User: Which surface does this nanobody cover on its target, a GAF domain-containing protein from Bacteroidia?

Target: MTSPDFPATFQKVSDLINLNPEDLLFRICQLLKQEVYHYDWVGFYILDQEKNELVLGPYVGKPTQHTNIAIGKGICGQVAESGRTMVVQDVTQVENYISCGLDVQSEIVVPVMKDGLFVAELDIDSHSPAPFTEEDSKFLARICEMLASHF

Starting nanobody: QVQLVESGGGLVQAGDSLRLSCAASGRTFGILTRAWFRQAPGKEREFVAAILVVDGSTYYADSVRGRFTISKDNAKNTVNLRMNSLKSEDTAIYYCAAHYSPDPGLLSRPEAYNYWGQGTQVTVSS

Co-folded model of the target and the binder:
């Protein structure tokens, strides 16, 4: 397996964000899953302020049952509560975990923060053990930072 | 928050045409499916038509295919339903709805939709 080319992929994502198509989030999910081998499911969860819960947004990968997630529940709910990236290299080591599928071994969730407030998150599952590095975290954080103003 | 507001309902005679509009406002970023459902008195809410943002594909319930046309006006962020050759059976409250998934398998399932308008009445007299 070749290492991901994060600088090149980031440029493609940046170009998509600047183009600002109506289906931007969906295209970002497609691009990330296509370009990074260990990204097996890529999706967004969006905060519904009235219900105070996460709603499943655009995604690429196997369908999920988790269309609504309570704040504080699972990895996604914990990131929504804390506003901080959570990297789980082995999902079997986390008690507060909502199973996304039998093949999922690891997960990274990166918040989209607008003016200090959580508005959405980028959720990535991997079928690989411990695949995420600091480069993944920095790369994904830059993307979420650029997306903040679109929310 | 996403707000959907329907307009254009009214009382018409069988055979007439009518055009419904659904304006979306608020935090609409990420919505990939826009749809119309309807509910007649004493019946469950049923799918009428949908349009997918990703490719503009349109889908229709069998009962309206060939008579109804769904379209999207991107400049106004509105979705329209043009209803031709109206029948008394088309009498219902019409609701627009939206959700984030582009999956055609979810189009007819009301429970998949996160956002709903308040509805507009269409009455077709014979």

Advisor: It covers a largely hydrophobic patch where the target's helix residues L25, F26 and H150 meet strand residues such as I46, V55 and P58, with acidic loops at the rim. Numbering is sequential along each chain, not by antibody convention. All structures and binding changes here are computed, not measured.

User: The first round is P to D at position 102, in CDR3, where proline rests on the target's F26. Does it loosen the binder's hold?

Advisor: Yes, the predicted hold is reduced. Aspartate finds no steady partner and probably suits an aromatic neighbor poorly. The binder's R27 and V54 gain contacts, but R27 loses its hydrogen bond to the target's L47 backbone, and L32 leaves F26 and P58.

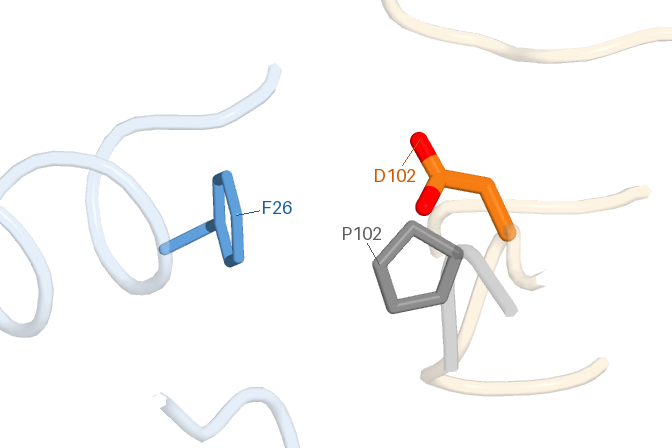
P to D at position 102 near the target's F26, with the old side chain gray, the new one orange and target residues blue. These views use one predicted model apiece and draw its polar contacts as dashes; the text follows the consensus of the predictions, so the two can differ.

User: How does H to A at position 99 change affinity? This CDR3 histidine has no steady target contact.

Advisor: It probably leaves predicted affinity unchanged. Alanine makes no steady contact either, and although the binder's R27 loses that same hydrogen bond, the histidine seems dispensable. The starting design remains the running best.

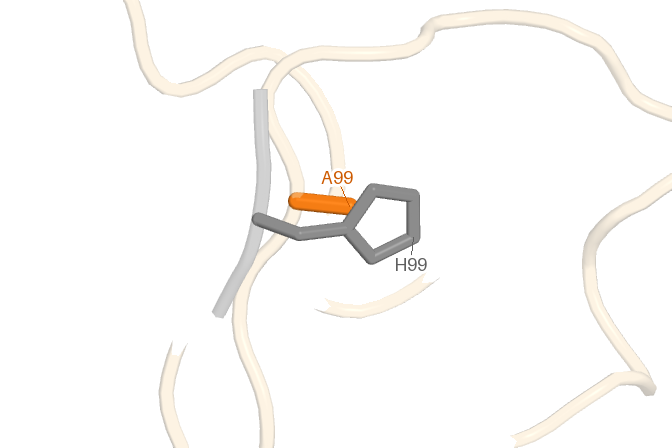
H to A at position 99, with no target residue close enough to show.

User: In CDR1, F29 packs against the target's L24, L25, H150 and F151. True or false: F to H at position 29 strengthens binding.

Advisor: False; predicted binding gets much weaker, and no reliable pose emerges. A polar ring is probably a poor match for this greasy patch.

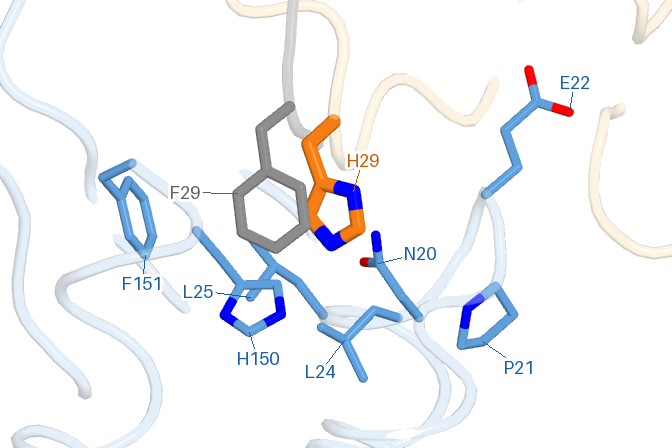
F to H at position 29, with target residues including L24, L25, H150 and F151.

User: Does F to D at position 29, replacing the same ring, reduce the hold?

Advisor: Yes, the modelled hold falls sharply, leaving the placement uncertain. Burying a carboxylate against the target's leucines would mean shedding water with little compensation.

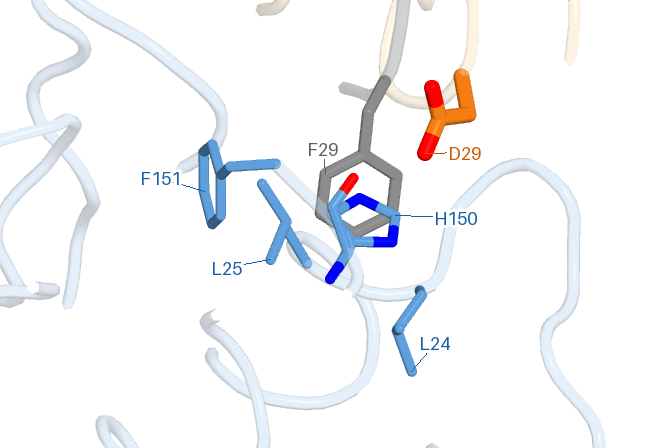
F to D at position 29, beside the target's L24, L25, H150 and F151.

User: How does F to Y at position 29 change affinity? It keeps the ring that makes those contacts.

Advisor: It probably lowers it greatly, and the prediction settles on no clear arrangement. Tyrosine adds only a hydroxyl, which suggests little tolerance for extra length or polarity.

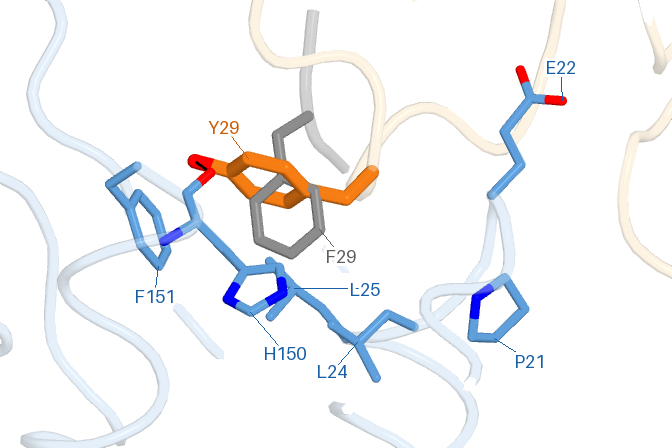
F to Y at position 29, with target residues including E22, L24, L25, H150 and F151.

User: In CDR3, Y100 lies across the target's I46, V55, L56, G57 and P58. True or false: Y to L at position 100 strengthens binding.

Advisor: False; computed binding is far weaker, with no trustworthy pose. Leucine is hydrophobic, but probably cannot cover these strands as a broad, flat ring does.

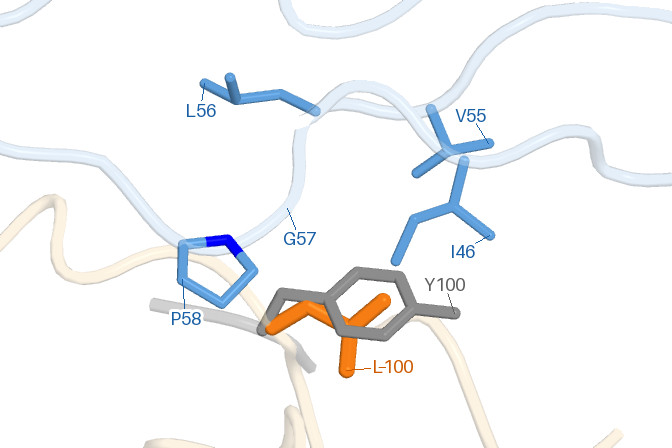
Y to L at position 100, against the target's I46, V55, L56, G57 and P58.

User: In CDR1, R27 hydrogen-bonds to the target's L47 backbone and touches F151. Does R to W at position 27 reduce the hold?

Advisor: Yes, the predicted hold is reduced. Tryptophan meets I46 and F151 but lacks the hydrogen bond, and the binder's Q1 leaves the target's E50. A rigid ring may fit this edge less well than flexible arginine.

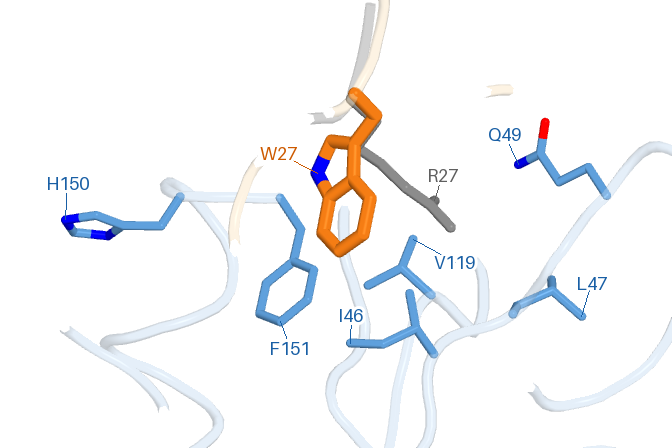
R to W at position 27, with target residues including I46, L47 and F151.

User: How does G to F at position 30 change affinity? This CDR1 glycine only grazes the target's L25 and P58.

Advisor: It is expected to lower it greatly, and no convincing complex forms. There may be no room for a ring, or the loop may need glycine's backbone freedom.

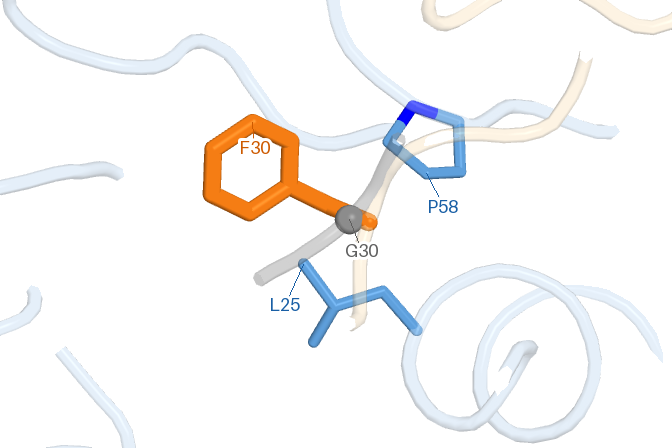
G to F at position 30, near the target's L25 and P58.

User: In CDR3, R109 has no lasting contact with the target. True or false: R to E at position 109 strengthens binding.

Advisor: True, predicted binding improves, and this becomes the running best. Glutamate makes no steady contact either, so the contacts don't explain the gain.

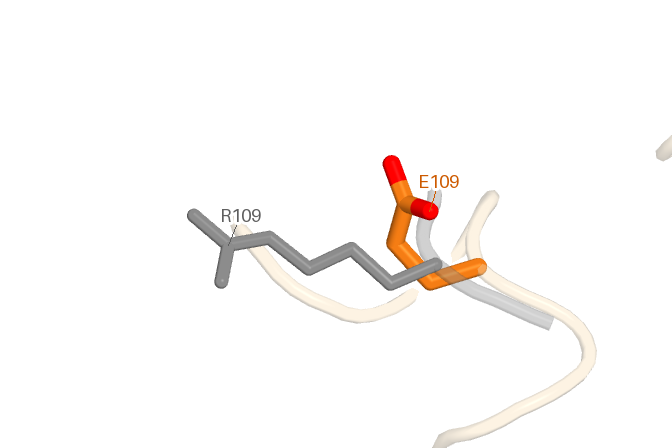
R to E at position 109, with no target residue close enough to show.

User: With E109 carried forward, does Y to E at position 100, replacing the ring on the target's strands, reduce the hold?

Advisor: Yes, the modelled hold drops steeply, and the pose becomes unreliable. Like leucine, glutamate lacks a flat face, and it also brings charge to a nonpolar surface.

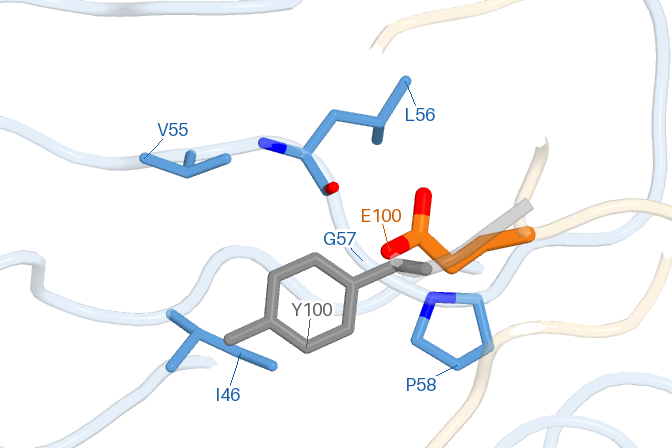
Y to E at position 100, against the target's I46, V55, L56, G57 and P58.

User: How does P to G at position 102 change affinity? In the running best, this proline no longer touches the target steadily.

Advisor: Predicted affinity falls a long way. Glycine makes no steady contact either, so contacts don't account for it. Proline may brace CDR3, which would also fit the loss with aspartate.

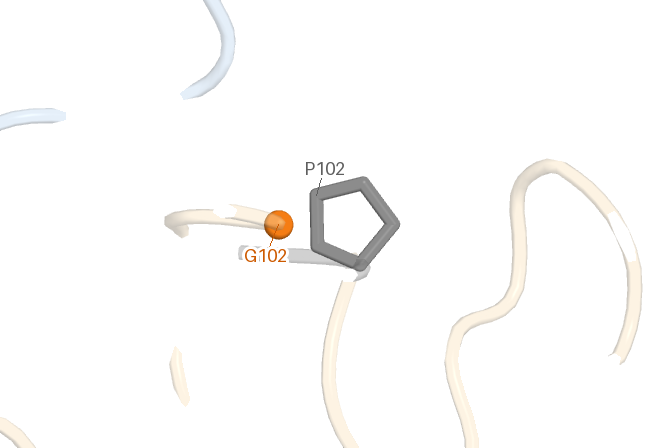
P to G at position 102, with no target residue close enough to show.

User: In CDR1, L32 sits against the target's D23, F26 and P58. True or false: L to F at position 32 strengthens binding.

Advisor: False; expected binding gets much weaker, with no dependable placement. The ring is probably too bulky or the wrong shape for the space leucine fills.

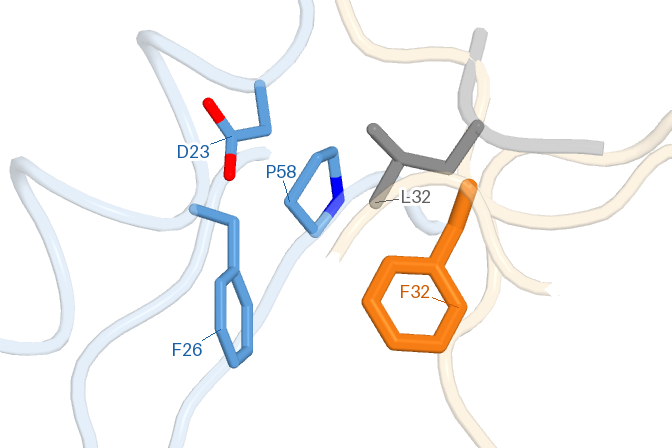
L to F at position 32, beside the target's D23, F26 and P58.

User: Does V in place of F29, that is, F to V at position 29, reduce the hold? The ring still touches the target's L24, L25, H150 and F151.

Advisor: No, the predicted hold becomes far firmer, making this the running best. Valine gives up L24 but keeps L25, H150 and F151. A compact, nonpolar side chain probably seats more easily, while avoiding the polarity that histidine, aspartate and tyrosine bring.

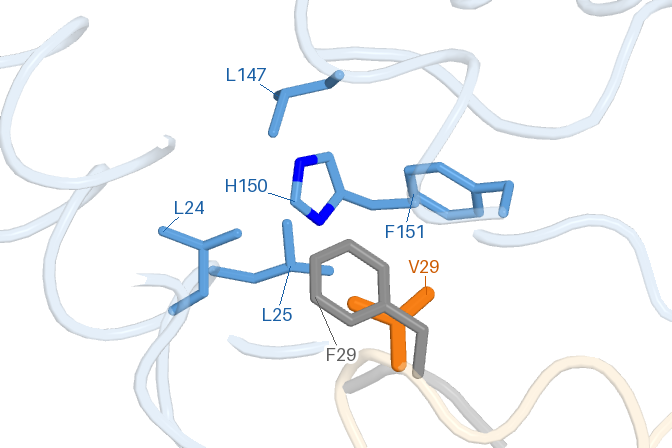
F to V at position 29, among the target's L24, L25, L147, H150 and F151.

User: With V29 and E109 in place, how does V to Y at position 53 change affinity? This CDR2 valine touches the target's E22.

Advisor: It probably leaves computed affinity about the same, so valine stays. Tyrosine also rests on E22. The binder's N74 gains a hydrogen bond to E22 and P102 regains F26, while N114 leaves V55. This rim position seems to have room to spare.

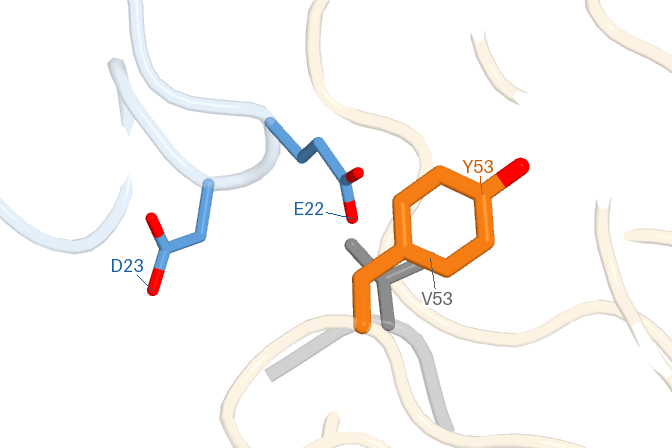
V to Y at position 53, near the target's E22 and D23.

User: V29 nestles against the target's L25, H150 and F151. True or false: V to K at position 29 strengthens binding.

Advisor: False; predicted binding gets far weaker, and no credible pose remains. Lysine is long and charged, so this fits a snug site that favors nonpolar groups.

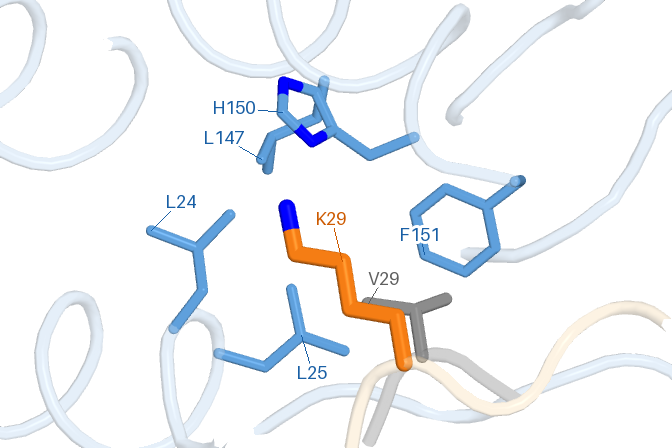
V to K at position 29, laid onto the earlier design's pose among the target's L24, L25, L147, H150 and F151.

User: Does P to V at position 104 reduce the hold? This CDR3 proline has no steady partner on the target.

Advisor: No, the modelled hold is essentially unaffected, and the mutation is not kept. Valine also makes no steady contact, and this proline seems less important to the loop than P102.

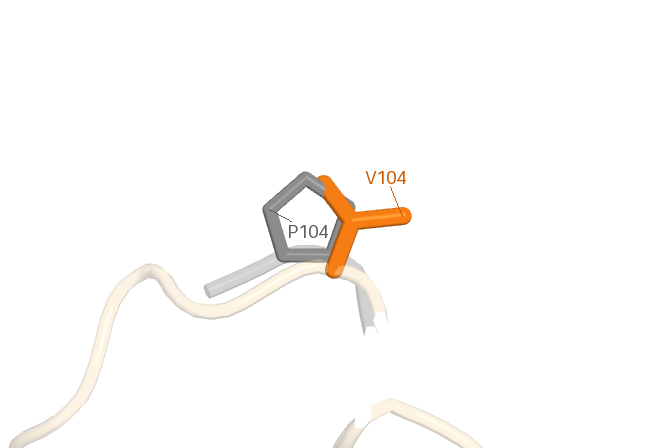
P to V at position 104, with no target residue close enough to show.

User: How does L to V at position 32 change affinity? Leucine still touches the target's D23, F26 and P58.

Advisor: It lowers predicted affinity greatly. Valine keeps only D23, and the binder's Q1 loses a hydrogen bond to the target's D48. Valine seems too short where phenylalanine seems too bulky, pointing to a close fit for leucine.

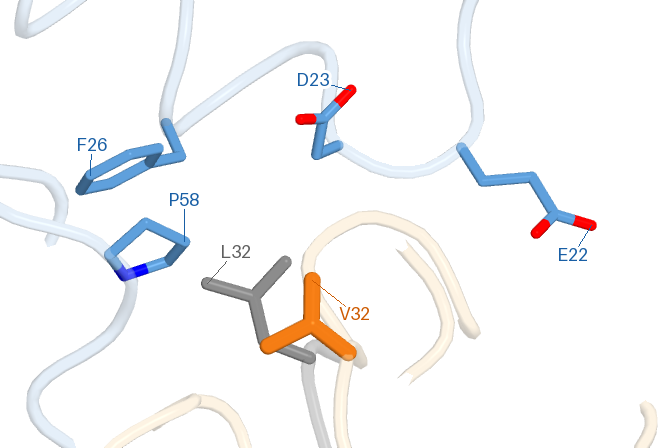
L to V at position 32, near the target's E22, D23, F26 and P58.

User: Which design is best overall, and what does this target want?

Advisor: The best carries R to E at position 109 and F to V at position 29. It is predicted to bind far better than the start, with a confidently modelled interface.

Final nanobody: QVQLVESGGGLVQAGDSLRLSCAASGRTVGILTRAWFRQAPGKEREFVAAILVVDGSTYYADSVRGRFTISKDNAKNTVNLRMNSLKSEDTAIYYCAAHYSPDPGLLSEPEAYNYWGQGTQVTVSS

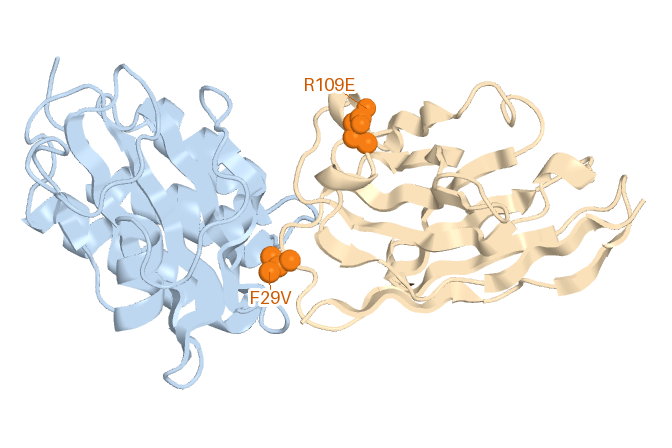
The whole final complex, with the target pale blue, the binder pale orange and the side chains that differ from the start as orange spheres.

The predictions favor a closely fitted hydrophobic core: compact valine at binder position 29 against the target's L25, H150 and F151, leucine at 32 against F26 and P58, and tyrosine at 100 across the strands. They also favor keeping the binder's R27, G30 and P102, and having glutamate at 109 for reasons the contacts leave open.

At the modelled rim, the binder's K72 forms a salt bridge with the target's E22, and Q1 hydrogen-bonds to D48 and Q49, though no round mutates either. Binder positions 53, 99 and 104 tolerate the changes tried. The predictions argue against polar or charged groups at 29, bulk at 30, a larger or smaller residue at 32, and losing the ring at 100.